Engineer: How does a small helical binder grip a surface where lysines and arginines sit among acidic residues, prolines and exposed backbone? That is the problem at this site on YqeC, a selenium-dependent hydroxylase accessory protein from Bacillota.

The target sequence is: MRIYESLGLDIYKREILSLIGGGGKTTTIFALGEELKGLNKKVLITTTTAIYNPEKDYDHYFLREIEDFNPREGGITIFGDRVEKGKLKGVPLSKFKEIINRELFDFVLIEADGAKGKPIKGHAPYEPVIPKNTTKTIGIIGLDSLGKKIGDIVHRPEIFTNITNTRYSDIIDEEIIIRYILDPEGLFKVTQGKRILLLNKAYNEKTILKGSRIRRILLANGFKDTVLVTDIKRKKFY

The starting binder, 80 residues long, is: ESGRSLDDLFDDFEDFIDYMENELEDARVSGDPDDFEDFEDDFEEYLGYLLNLFADYFERNDGEGIEDAADFIRRYLRRF

Backbone model:
Amino acid sequence: MRIYESLGLDIYKREILSLIGGGGKTTTIFALGEELKGLNKKVLITTTTAIYNPEKDYDHYFLREIEDFNPREGGITIFGDRVEKGKLKGVPLSKFKEIINRELFDFVLIEADGAKGKPIKGHAPYEPVIPKNTTKTIGIIGLDSLGKKIGDIVHRPEIFTNITNTRYSDIIDEEIIIRYILDPEGLFKVTQGKRILLLNKAYNEKTILKGSRIRRILLANGFKDTVLVTDIKRKKFY
Amino acid sequence: ESGRSLDDLFDDFEDFIDYMENELEDARVSGDPDDFEDFEDDFEEYLGYLLNLFADYFERNDGEGIEDAADFIRRYLRRF
């Protein structure tokens, strides 16, 4: 199964995907971008916040403006405002809207918050930054957070502990992850379009079973949106 | 126990400034007075959040780094 199929993407329509959370946002964006390029789709990869500046795995790269560009074939285009300290910074949402309205791209893949490489995070008051024309919000949690101490593995642990009613010394388990997903101030505090949850980094049978348990409990508690248990790097879907 | 490092808080402050610069530019493009009011409300709220994080850091570290943080913050606030 391919990533775009598992996400239910309509390859004949424009899709705008905002990725939030931790545990594989950038990996998912570039892996999905390569699949869509292989389908001869015009893919824009950008951020509303910041990403490490891509140095490879793209066909075109623009800062601030996209000029004299009318691609005839599929490919991956990187777009941002500027590079500072190795990070590509996002444009204002009004500029993003201007670029999208030119209809140069079939798919837009957006990293909409930062996680500092951590598999799970709290959201600052100004996070995430999701454009209103987003068609799908993809929330990602790395299952490699299970069994780890909150103070060691969570980005913005002060926010996470407040949401989950935990302490830095507590060990992340399925219940804590479920509370974080379901809380109005948790993973999906800001969304646009359809929600998809990726429980990523399901590297082994034990972790796959725990991911499946989280999915089952979420459904039982009224979370009806799509939940995928995945290993995106290996393109495994459970 | 272990909390946010000063470098982490500098990163957060940079992110906040980037967000606020973009929100201000969006308000300028729209020209809507409500968007400028939202900018002012957001700036106050989000700055307050960050200043509390800095205050927690200084409390945990007996004030160490306060002049570095003040210099850092002043440098960025000059943009506004």

Analyst: It has to match charges while fitting side chains against the nonpolar patches. Its first helix supplies acidic groups, while aromatics from the first and second helices meet the target around P125 and Y126. All structures and binding effects here are computed predictions, not measurements.

Engineer: Take G3->P with Y49->F in the binder. G3, in the opening loop, grazes target Y168. Y49, in helix 2, rests on target A124, P125 and I159 and hydrogen-bonds to E158.

Analyst: Predicted affinity is higher, and both edits carry forward. P3 lies against target G151, P157 and Y168, and binder S2 now reaches Y168 too. F49 retains P125 and I159 without the hydrogen bond. Proline may stiffen the loop while adding nonpolar contact, though either edit could be responsible.

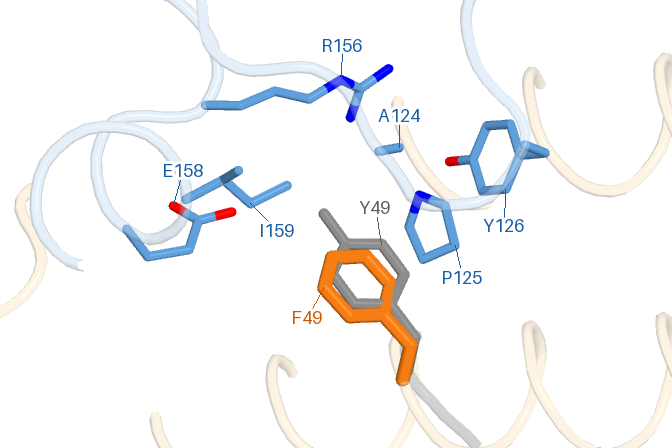
Binder edit Y49->F, with the old side chain gray, the new one orange, and target residues including P125, E158 and I159 blue. These views use one predicted model apiece and draw its polar contacts as dashes; the description keeps to bonds found in a majority of the models.

Engineer: What about D15->N with N22->E, both in helix 1? D15 forms a salt bridge with target R156. N22 hydrogen-bonds to the target's G90 backbone and leans on P92.

Analyst: Computed binding goes down sharply, so neither is kept. No reliable bound arrangement emerges. Losing a charge pair could hurt, as could placing a longer, charged side chain against backbone.

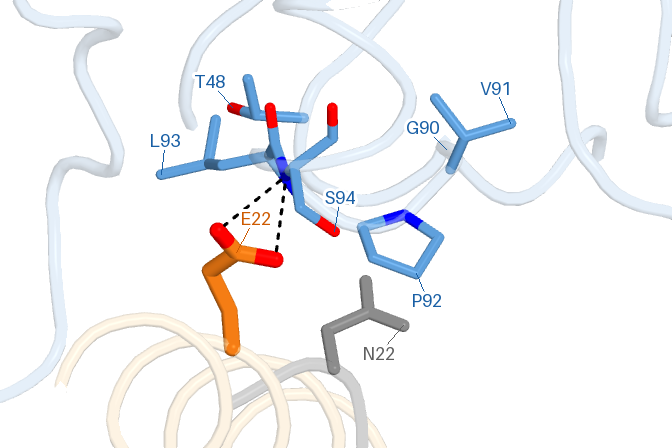
Binder edit N22->E near target G90, V91 and P92.

Engineer: And M20->S in helix 1 with E37->R in helix 2? Neither residue consistently touches the target.

Analyst: Predicted affinity is essentially unchanged, and the best design so far stands. The replacements also stay off the target, which probably explains the indifference.

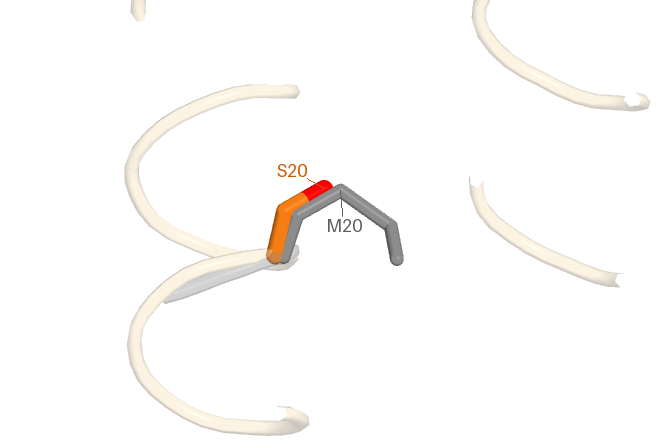
Binder edit M20->S, with no target residue near enough to draw.

Engineer: Suppose we pair F49->Y with Y76->R. F49 sits on target P125 and I159, and Y76, in helix 3, only brushes K85.

Analyst: Computed binding holds about level, and neither edit is adopted. Y49 regains its hydrogen bond to target E158. R76 puts positive charge near K85, which loses its salt bridge with binder E14. Unless these effects cancel, either ring suits position 49, suggesting that proline drove the earlier gain.

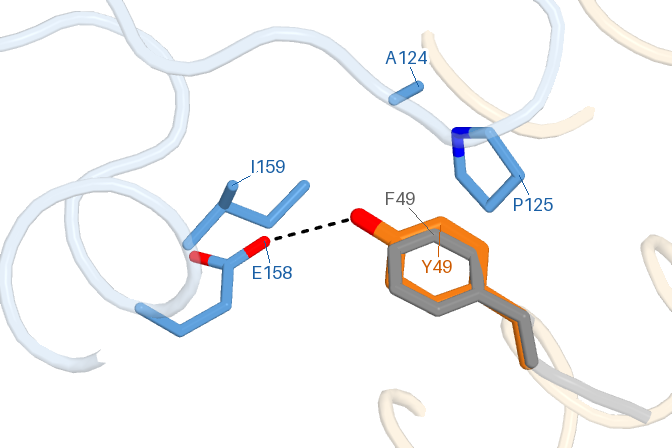
Binder edit F49->Y beside target A124, P125, E158 and I159.

Engineer: How about D11->E with F49->D? D11, in helix 1, pairs with target K116, and F49 covers P125 and I159.

Analyst: This variant is expected to be a weaker binder and is dropped. E11 preserves the salt bridge, but D49 hardly reaches P125, and binder D12 loses a backbone hydrogen bond with target Y126. Replacing a ring with a small acid on a nonpolar patch is the likelier cause.

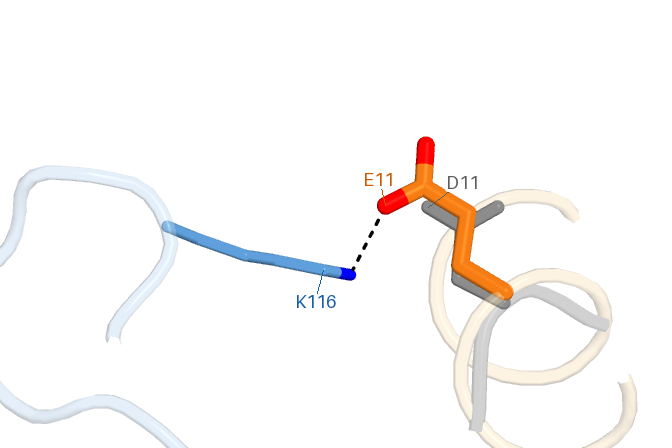
Binder edit D11->E beside target K116.

Engineer: Next is E14->R with L50->H. E14, in helix 1, has a salt bridge to target K85. L50, in helix 2, just skims Y126.

Analyst: The modelled interface is about as good as before, so the best design so far stays. H50 contacts and hydrogen-bonds to target Y126, while R14 faces the like charge of K85. Binder D15 switches from R156 to K116. Gains and losses may balance.

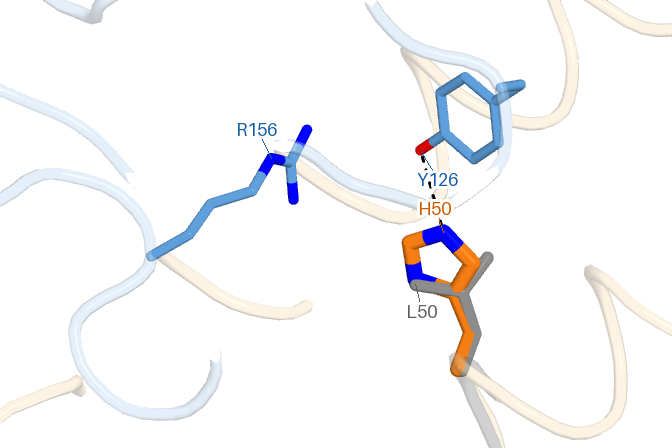
Binder edit L50->H beside target Y126 and R156.

Engineer: What happens with P3->L and F16->Y? P3 nestles against target G151, P157 and Y168, and F16, in helix 1, against Y126.

Analyst: Predicted affinity is lower, and both are set aside. Y16 still meets target Y126, but L3 retains only Y168, which binder S2 no longer touches. That fits proline holding the loop in place, although its effect is not isolated.

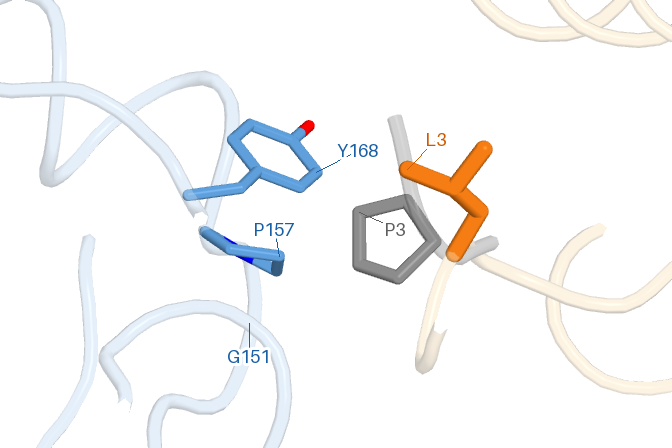
Binder edit P3->L near target G151, P157 and Y168.

Engineer: Consider S2->F with D26->N. S2, in the opening loop, touches target Y168. D26, in helix 1, lies against P92 and L93 and hydrogen-bonds to the L93 and S94 backbone and the S94 side chain.

Analyst: The modelled interface deteriorates, so neither carries forward. F2 scarcely meets Y168. N26 keeps the bonds to S94 but loses P92 and L93, and binder N22 lets go of G90. A carboxylate probably suits the backbone NH groups at this target helix's start better than an amide does.

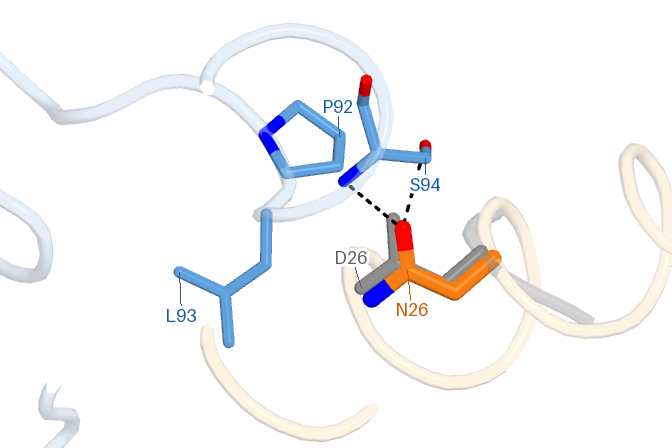
Binder edit D26->N beside target P92, L93 and S94.

Engineer: Then P3->K with N22->W? P3 contacts target G151, P157 and Y168, while N22 sits at G90 and P92.

Analyst: A much weaker binder is expected, and the variant is discarded. Its placement on the target is too uncertain to assign contacts. Lysine may loosen the loop, and tryptophan may be too bulky for asparagine's space.

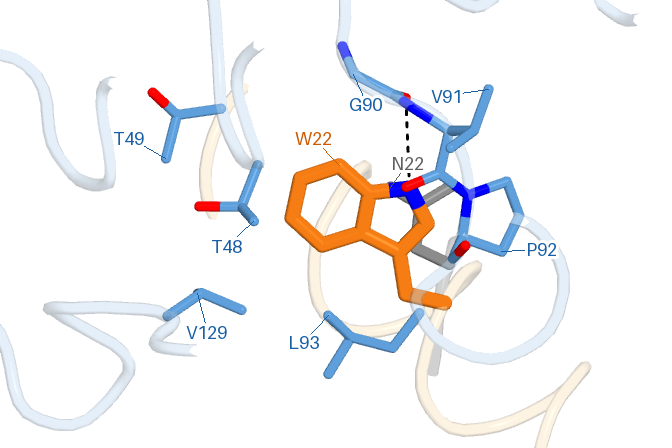
Binder edit N22->W near target G90, V91, P92 and V129.

Engineer: How does S2->L with N22->F fare? These replace serine's contact with target Y168 and asparagine's with G90 and P92.

Analyst: Predicted affinity is far lower, again without a dependable bound structure, and neither is kept. P3 and D15 are intact this time, so suspicion grows around position 22, the edit site these large losses share.

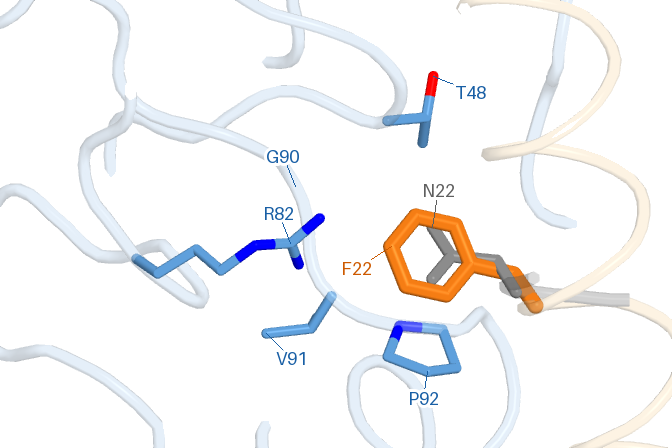
Binder edit N22->F near target R82, G90, V91 and P92.

Engineer: And N22->Y with L50->I? N22 bonds to the target's G90 backbone, and L50 makes only glancing contact with Y126.

Analyst: Computed binding goes down steeply, leaving the best design so far in place. Yet Y22 hydrogen-bonds to target D81, R82 and the G90 backbone, and lies along G90, V91 and P92. I50 still only skims Y126. Those contacts do not explain the drop. The larger residue might shift helix 1, since binder D12 and D15 lose their bonds to Y126 and R156.

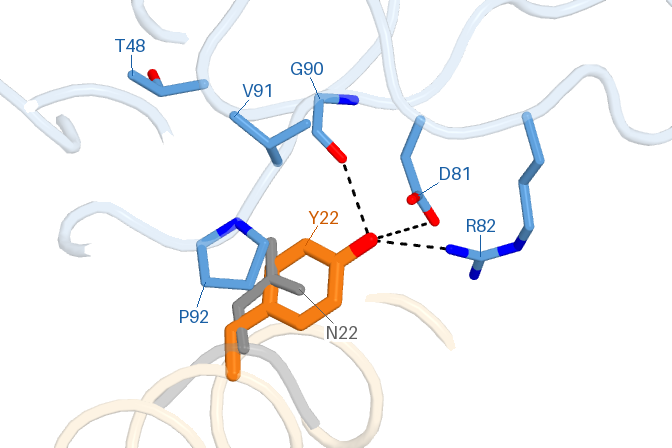
Binder edit N22->Y among target D81, R82, G90, V91 and P92.

Engineer: What of R4->M with L53->E? R4, in the opening loop, touches target P157 and pairs with E158, though it is near R156. L53, in helix 2, rests against E158.

Analyst: The modelled interface deteriorates badly, and both are rejected. M4 has no lasting target contact, and E53 puts negative charge beside E158. Removing that glutamate's positive partner while adding a repelling neighbour plausibly compounds the damage.

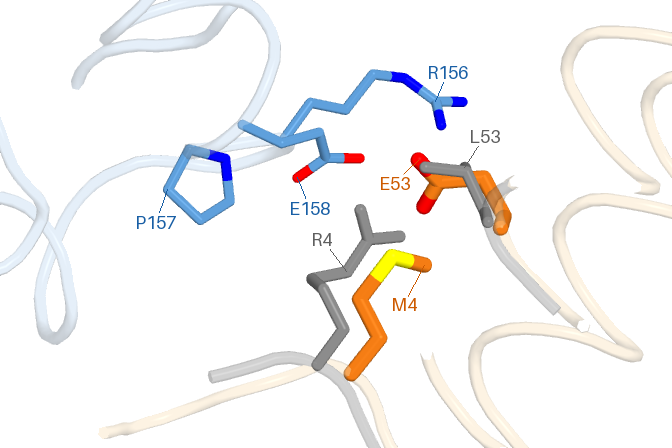
Binder edits R4->M and L53->E near target R156, P157 and E158.

Engineer: Take S2->F with R78->A. S2 touches target Y168, while R78, in helix 3, has no regular target partner.

Analyst: Predicted affinity barely moves, and neither is retained. Neither new side chain settles on the target. Serine's contact seems dispensable, which points toward D26->N as the cause of that earlier decline.

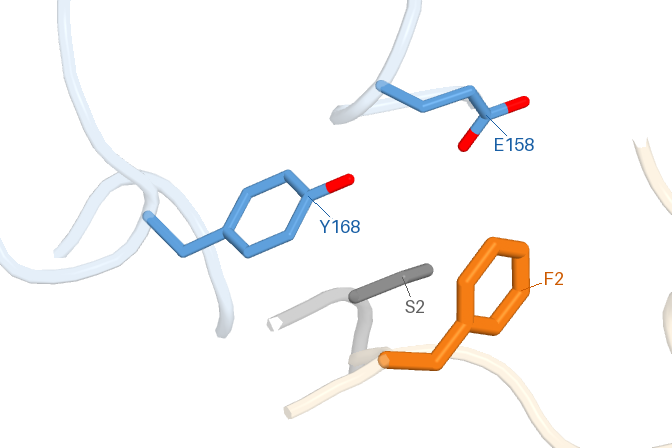
Binder edit S2->F near target E158 and Y168.

Engineer: What about Y19->M with N22->M? Y19, in helix 1, lies on target Y126 and V129, and N22 meets G90 and P92.

Analyst: This is expected to be a far weaker binder, so it goes no further. M19 keeps the same neighbours. M22 touches V91 and P92 but lacks the G90 hydrogen bond. Every replacement for N22 is larger, so fit may be the common problem, though each comes with another edit.

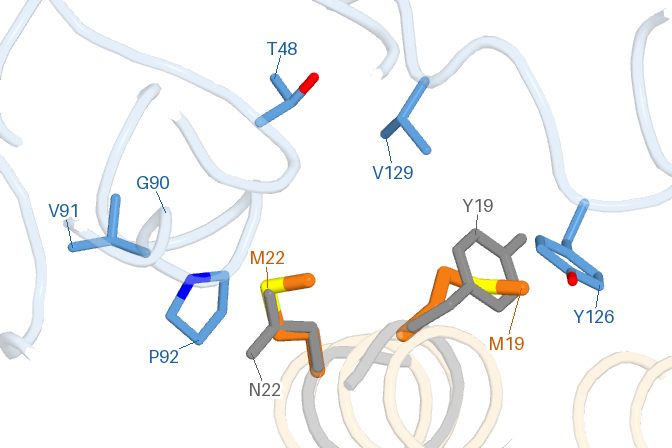
Binder edits N22->M and Y19->M near target G90, P92, Y126 and V129.

Engineer: And S2->F with Y46->F? S2 contacts target Y168, and Y46, in helix 2, sits against P125 and Y126.

Analyst: Computed binding stays roughly the same, and the best design so far stands. F46 keeps both contacts, and F2 brushes target E158. The hydroxyl at position 46 appears to matter little.

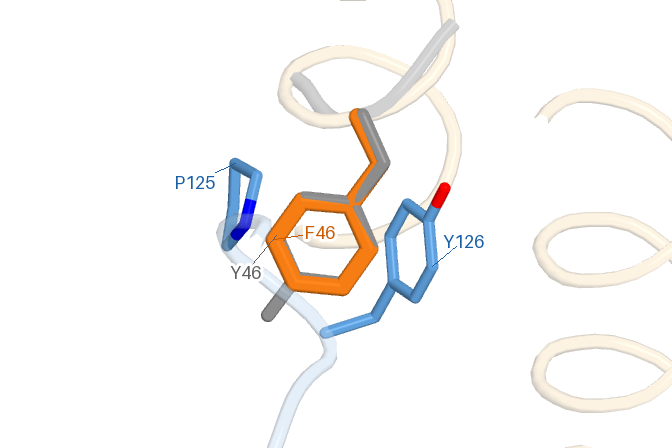
Binder edit Y46->F beside target P125 and Y126.

Engineer: How about S2->F with L50->Y? S2 rests on target Y168, and L50 is at the fringe of Y126.

Analyst: The modelled interface improves, and both edits are kept. Y50 lies against target P125, and F2 against E158. Binder D15 trades R156 for K89. Aromatic rings often sit well on proline, and S2->F brings no gain in its other pairings, so tyrosine is the likelier contributor, though the pair may act together.

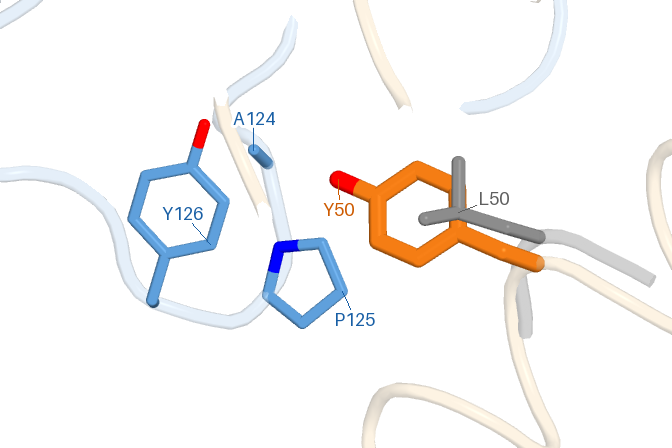
Binder edit L50->Y beside target A124, P125 and Y126.

Engineer: Which design comes out best overall?

Analyst: That last variant, carrying S2->F, G3->P, Y49->F and L50->Y. Its predicted affinity is higher than the starting binder's, and its interface is modelled with confidence.

Its sequence is: EFPRSLDDLFDDFEDFIDYMENELEDARVSGDPDDFEDFEDDFEEYLGFYLNLFADYFERNDGEGIEDAADFIRRYLRRF

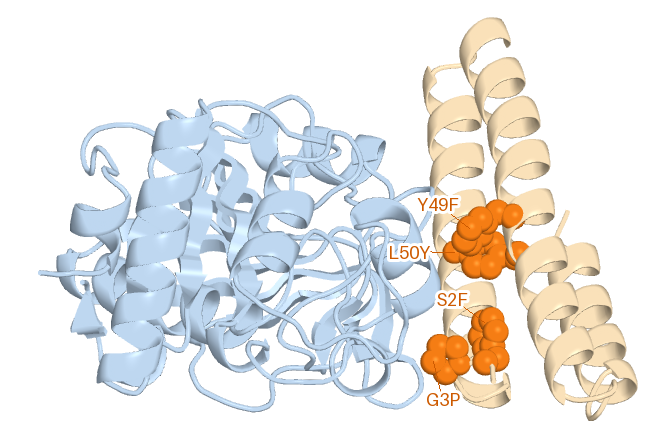
The final complex, with the target pale blue, the binder pale orange and side chains that differ from the start as orange spheres.

Engineer: So what does this target want from a binder?

Analyst: The predictions favor aromatic rings at binder positions 46, 49 and 50 around target P125, with F16 and Y19 against Y126. In helix 1, they favor compact N22 at the target's G90 backbone and the D26 carboxylate at L93 and S94. Acidic D8, D11, D12, D15 and D18 complement target K116, R156, K89 and R82. In the opening loop, they favor P3 against target P157 and Y168, and positive R4 paired with E158, with uncharged L53 alongside.

Since edits come in pairs, individual roles remain inferences. The predictions argue most consistently against enlarging position 22, and also against neutralizing D26, replacing P3 or R4, or putting acids at 49 or 53.